# Substitutions in a minibinder against a Roadblock/LAMTOR2 domain

A lone tyrosine marks one end of the binding site, where a helix gives way to a glycine-rich loop. The target is a Roadblock/LAMTOR2 domain-containing protein from a Deltaproteobacteria bacterium, and the binder is a 79-residue miniprotein. All structures and binding effects here are model predictions, not experimental findings.

Target sequence: MTFREILERIVLQTPGALAGAVMAADGIPIDELEREEGSVDLTAVAVEFQRVLDQARKVAGALYGPSGGGLEELILITSVHQLYFRQIDDEFFVTIALKTTGSLGKARYLVRSLLQELRDAL

Starting binder: RVTVYIEIRFPGGGRVRIEIEIDFDEDGNVKEIRVRPEMFNLSPRQRERVVRLLRRLLQDPRILRAFRRLAIRSRRRRR

The binder's first strand pairs with the target strand running from Glu72 to Ile77, while its two helices lie against the target helix that carries Glu48, Leu63 and that tyrosine, Tyr64. Each design makes one substitution in the current lead, which at first is the starting binder.

## L70W

The binder is modified through L70W, and its predicted affinity falls sharply. Leu70, in the binder's second helix, packs against the target's Val45, Glu48 and Leu76 and makes a backbone hydrogen bond to Thr78. Tryptophan rests on Leu76 and Thr78 but gives up the other interactions, and neighboring binder Ala71 loses its bond to target Ser79. The indole is probably too bulky for this spot between helix and sheet.

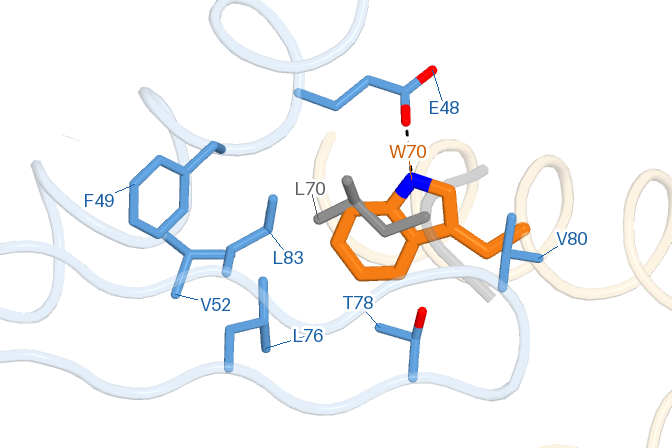
L70W with target residues including Glu48, Leu76 and Thr78 in blue, the old side chain in gray and the new one in orange. Dashes in these pictures mark polar contacts in a single prediction; a bond that most other predictions lack is treated as absent in the text.

## L42S

Grafting L42S onto the current lead loosens its modelled grip. Leu42, in a binder loop, only grazes the target's Leu63 and Tyr64, and serine makes no lasting contact. Yet the pose shifts and the strand pairing slips: binder Thr3 and Tyr5 take over the bonds to target Ile77 and Ile75 from Tyr5 and Glu7. The leucine may support the binder's own shape.

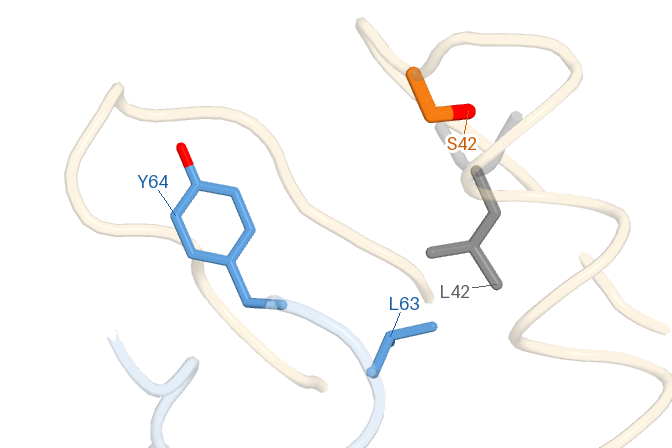
L42S beside target Leu63 and Tyr64.

## A66I

A66I is predicted to reduce affinity. Ala66, in the binder's second helix, packs against the target's Glu48 and Arg51, whereas isoleucine keeps only Arg51. Farther away, binder Gln46 and Leu57 lose touch with target Leu63 and Gln55. A larger, purely nonpolar group seems to sit poorly against this charged pair.

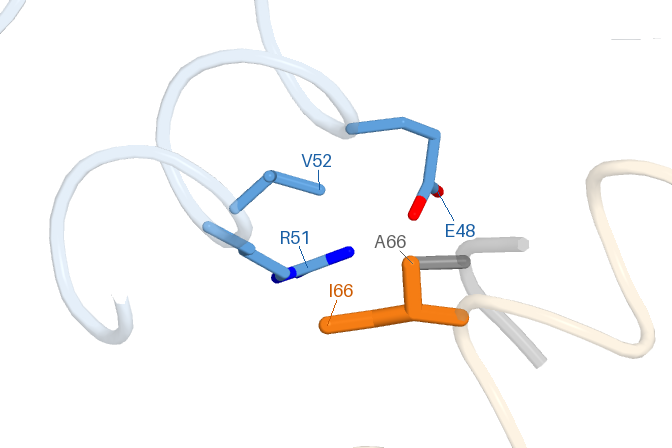
A66I with target Glu48, Arg51 and Val52.

## Q46Y

After Q46Y, the binder is expected to hold the target more loosely than the current lead does. Gln46, in the binder's first helix, packs on target Leu63 and hydrogen-bonds to its backbone. Tyrosine trades both for packing on target Tyr64. The aromatic contact apparently cannot make up for a well-placed amide.

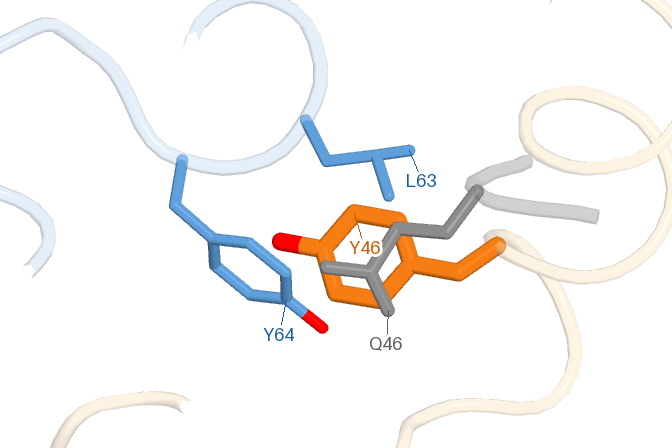
Q46Y near target Leu63 and Tyr64.

## R49A

With R49A, computed affinity drops steeply. Arg49, in the binder's first helix, brushes the target's Ala62 and Leu63, while alanine only just reaches Leu63. Binder Gln46 also loses its hydrogen bond, and Phe10 leaves target Leu71. The arginine's own light contacts do not explain so large an effect, though it may steady its neighbors.

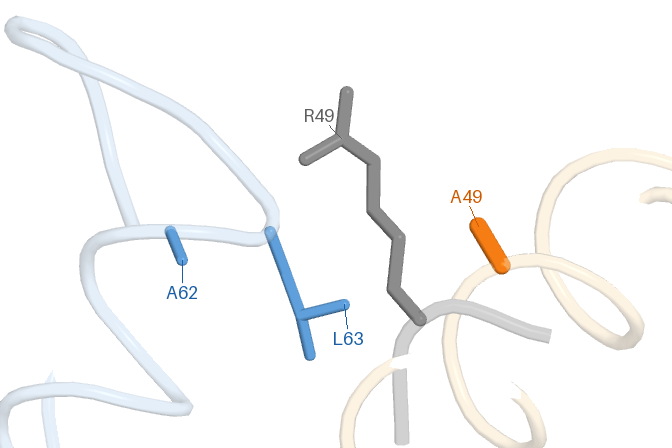
R49A next to target Ala62 and Leu63.

## A71R

Introducing A71R greatly weakens the current lead's predicted grip. Ala71, at the end of the binder's second helix, makes a backbone hydrogen bond to target Ser79. With arginine, the model cannot place the binder reliably, so there are no new contacts to interpret. A long, charged side chain may be hard to accommodate against this loop.

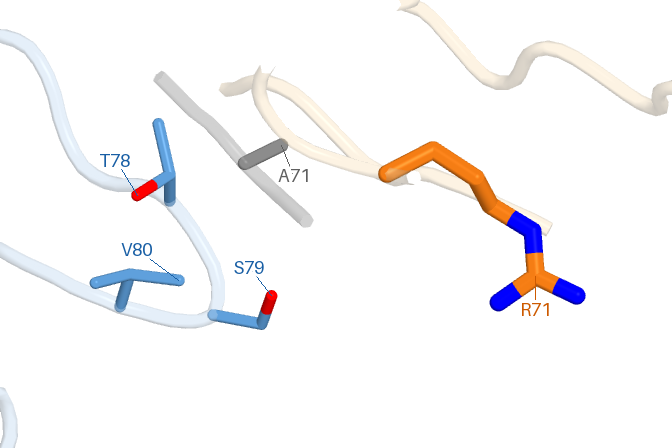
A71R laid onto the earlier design's pose, with target Thr78, Ser79 and Val80.

## A71I

A71I counts as strongly affinity-reducing in the model. Isoleucine loses the binder's backbone bond to target Ser79 and merely skims that residue and Thr78. Across the interface, binder Ile8, Phe10 and Pro11 lose their packing on target Leu74, Leu71 and Gly69, respectively. As with arginine, added bulk may keep the helix end from settling.

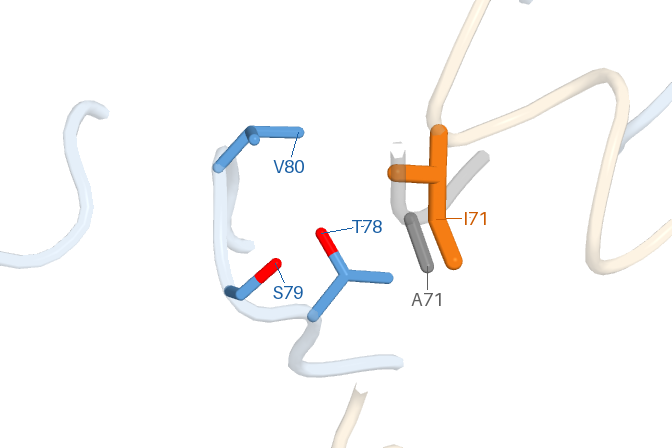
A71I against target Thr78, Ser79 and Val80.

## G14N

Carrying G14N, the binder is predicted to hold on far more loosely than the current lead. Gly14, in the binder's second strand, lightly touches target Tyr64, and asparagine forms a hydrogen bond to it. The contacts do not account for the decline. One possibility is that the chain needs glycine's backbone freedom as it comes out of the turn.

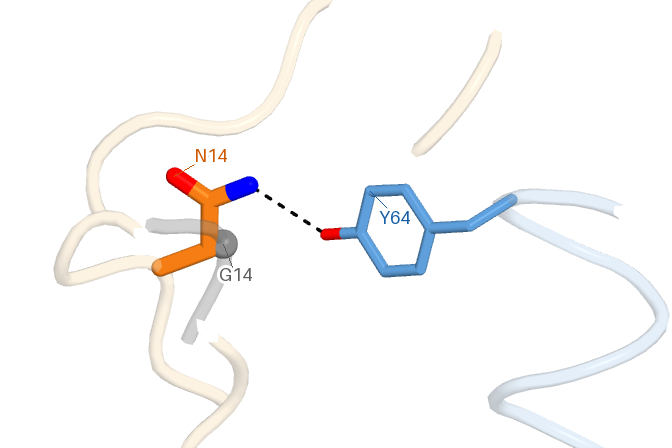
G14N beside target Tyr64.

## I63E

When the binder takes on I63E, its modelled affinity falls a long way. Ile63, in the binder's second helix, packs on target Gln55. Glutamate keeps that contact and adds a salt bridge to target Arg51, but binder Ala66 leaves target Glu48 and binder Leu70 loses its bond to Thr78. The new ion pair seems to come at the cost of the helix's seating.

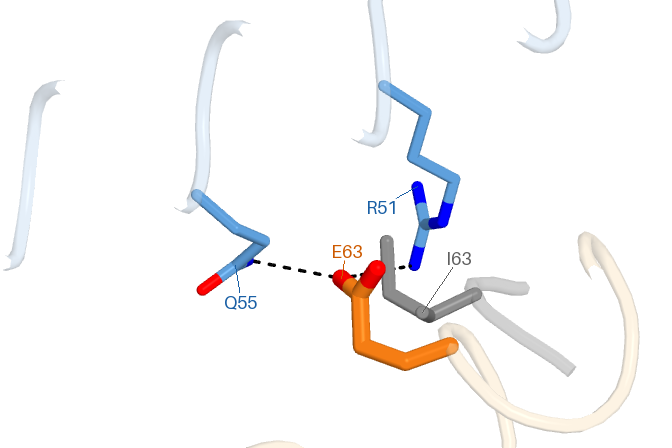
I63E with target Arg51 and Gln55.

## A71Q

Placing A71Q in the current lead loosens its computed grip. Glutamine packs on the target's Thr78 and Ser79 and hydrogen-bonds to Ser79, including its backbone. However, binder Leu70 loses its bond to Thr78, and Ile8 comes off target Leu74. Those polar contacts may explain why glutamine costs less than arginine or isoleucine, but the small alanine outperforms them all.

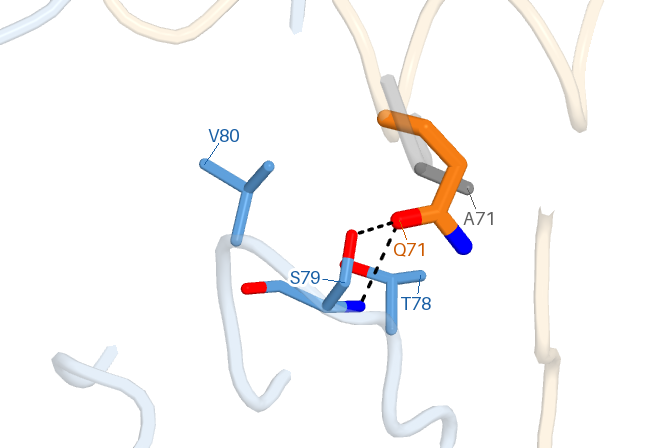
A71Q against target Thr78, Ser79 and Val80.

## F10W

The prediction for F10W is a large loss of affinity. Phe10, in the binder's first strand, nestles among the target's Ala60, Leu63, Tyr64 and Leu71. Tryptophan retains only Tyr64, the pose moves, and the strand pairing slips as it does with L42S. This hydrophobic hollow appears to fit a phenyl ring but not an indole.

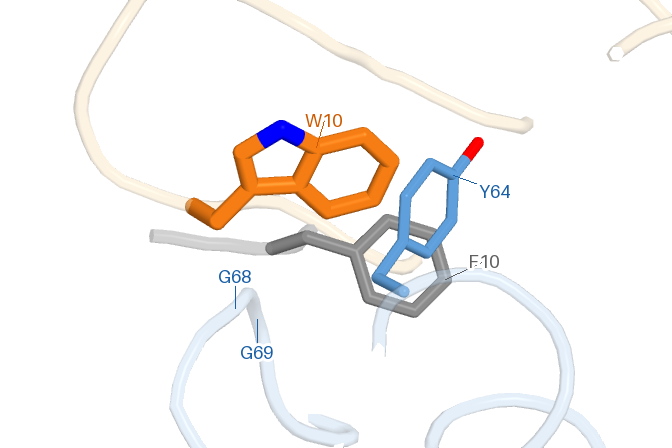
F10W, with the old binder laid onto the new pose, near target Tyr64, Gly68 and Gly69.

## A66E

After A66E, the binder's expected hold is much looser than the current lead's. Glutamate forms a salt bridge with target Arg51, but it also puts a negative charge beside target Glu48, where alanine simply packs. The pose shifts, and binder Ile8, Phe10 and Pro11 all lose packing. Repulsion and extra size probably outweigh the salt bridge.

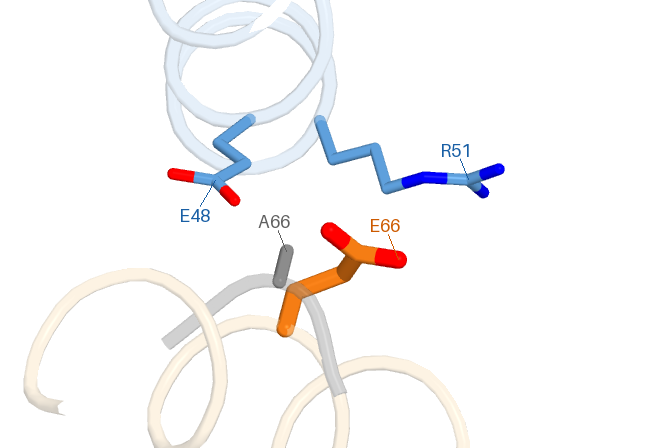
A66E with target Glu48 and Arg51.

## A66T

The binder is modified through A66T, and its predicted affinity rises. Threonine keeps alanine's packing on target Glu48 and adds a hydrogen bond to it, though it no longer packs on Arg51. Binder Leu53 and Leu70 also give up target Val59 and Val45. Unlike isoleucine or glutamate, threonine offers the carboxylate a compact, neutral donor, which plausibly explains the gain. This design becomes the current lead.

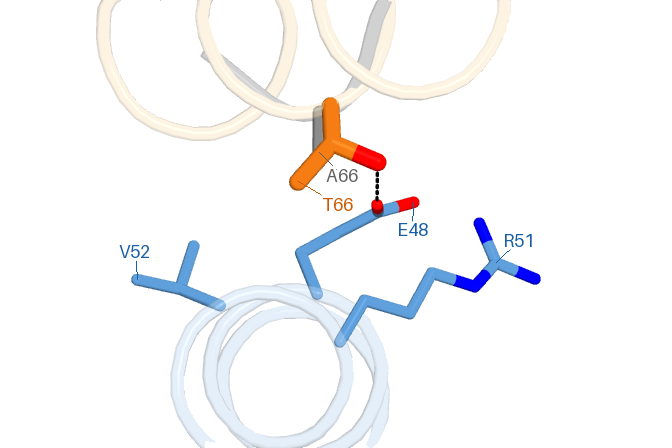
A66T with target Glu48, Arg51 and Val52.

## P11K

Grafting P11K onto the current lead improves its modelled grip. Pro11, in the loop after the binder's first strand, packs on the target's Gly69, Leu71 and Glu72. Lysine packs on target Gly70, Leu71, Glu72 and Gln87 and forms a backbone-to-backbone hydrogen bond with Gly70, while binder Phe10 gains target Val59. Proline lacks a backbone NH, so replacing it may let the strand pairing extend. No salt bridge appears for the lysine. The current lead now carries A66T and P11K.

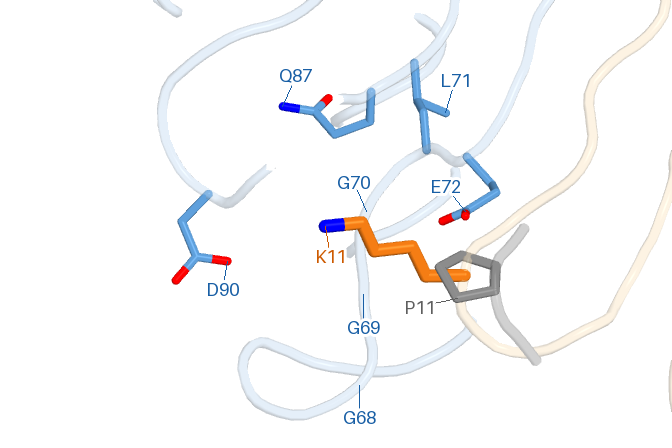
P11K with target residues including Gly69, Gly70, Leu71, Glu72 and Gln87.

## R9Y

R9Y comes out affinity-neutral in the model. Arg9, in the binder's first strand, forms a salt bridge with target Glu73 but also lies near the target's Arg86, Arg108 and Arg112. Tyrosine keeps the backbone bonds to target Glu72 and Glu73 and the packing on Glu73. Attraction and repulsion disappear together and may roughly cancel. The current lead keeps arginine.

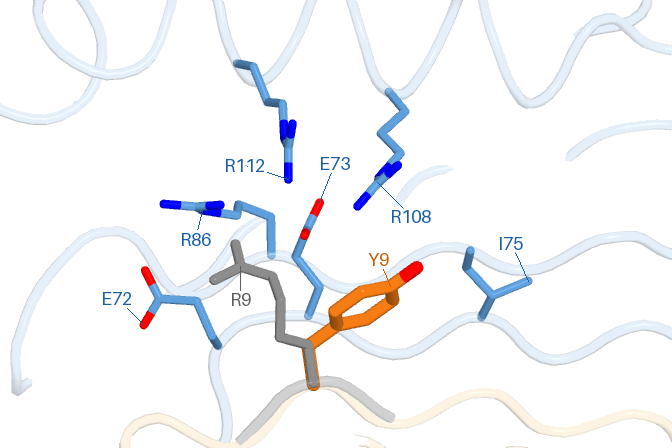
R9Y among target Glu72, Glu73, Arg86, Arg108 and Arg112.

## R77F

After R77F, the binder is predicted to hold on about as tightly as the current lead. Position 77 lies in the binder's C-terminal tail, where neither arginine nor phenylalanine makes lasting contact with the target. That probably explains why so large a chemical change matters so little. It is not carried forward.

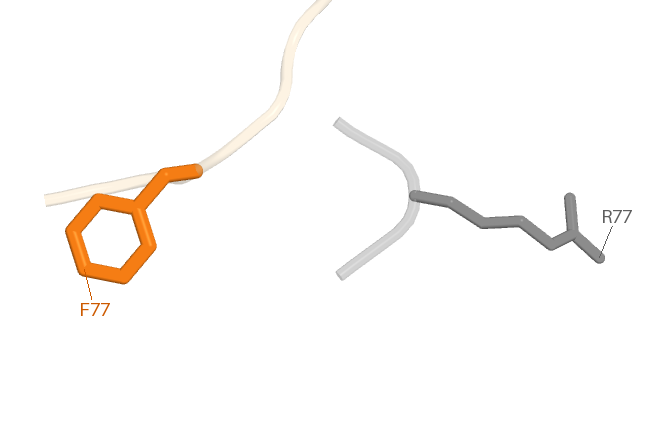
R77F, with the old binder laid onto the new pose and no target residue near enough to draw.

## V50A

With V50A, computed affinity holds steady. Val50, in the binder's first helix, packs on target Leu63, which alanine only grazes. Binder Phe10, Gln46 and Arg49 also meet that leucine in the current lead, so valine's share may be dispensable. The current lead is unchanged.

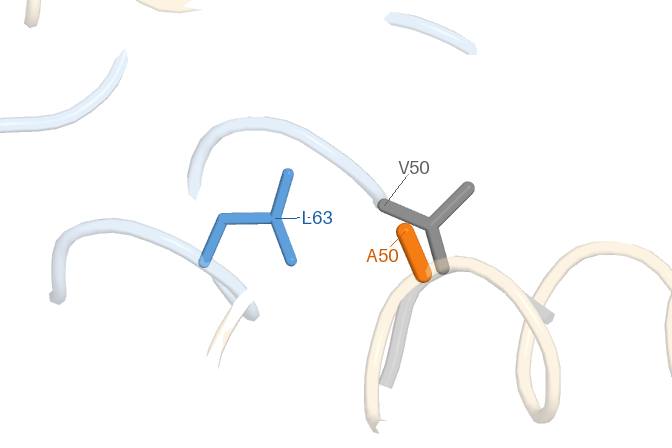
V50A beside target Leu63.

## The resulting design

The best design overall combines A66T and P11K. It is predicted to bind far better than the starting binder, with a confidently modelled interface.

Final binder: RVTVYIEIRFKGGGRVRIEIEIDFDEDGNVKEIRVRPEMFNLSPRQRERVVRLLRRLLQDPRILRTFRRLAIRSRRRRR

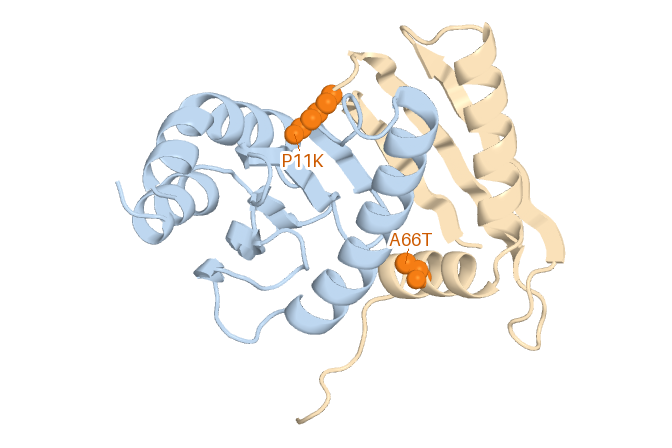
The whole final complex, with the target in pale blue, the binder in pale orange and the side chains changed by A66T and P11K as orange spheres.

## What this target wants from a binder

The predictions favor a binder strand that pairs in register with target Glu72 to Ile77, with binder Ile6 and Ile8 covering the target's Leu74 and Leu76. They favor phenylalanine at binder position 10, in the hollow by target Leu63 and Tyr64, followed by a residue such as lysine whose backbone can bond to target Gly70. Nearby, the binder does best keeping Gly14, Leu42, Gln46 and Arg49, even where direct contact is light.

Along the binder's second helix, the model prefers nonpolar isoleucine at 63, a small hydrogen-bond donor at 66 for target Glu48, leucine at 70, and a small residue at 71, so that the backbone can bond to target Thr78 and Ser79. Binder positions 9, 50 and 77 tolerate the substitutions tried.

The changes to avoid, on these predictions, are tryptophan at binder positions 10 or 70, added bulk at 71, and glutamates at 63 or 66 that pair with target Arg51. A new salt bridge or hydrogen bond is no assurance of better predicted binding, especially when the strand or helix loses its existing contacts.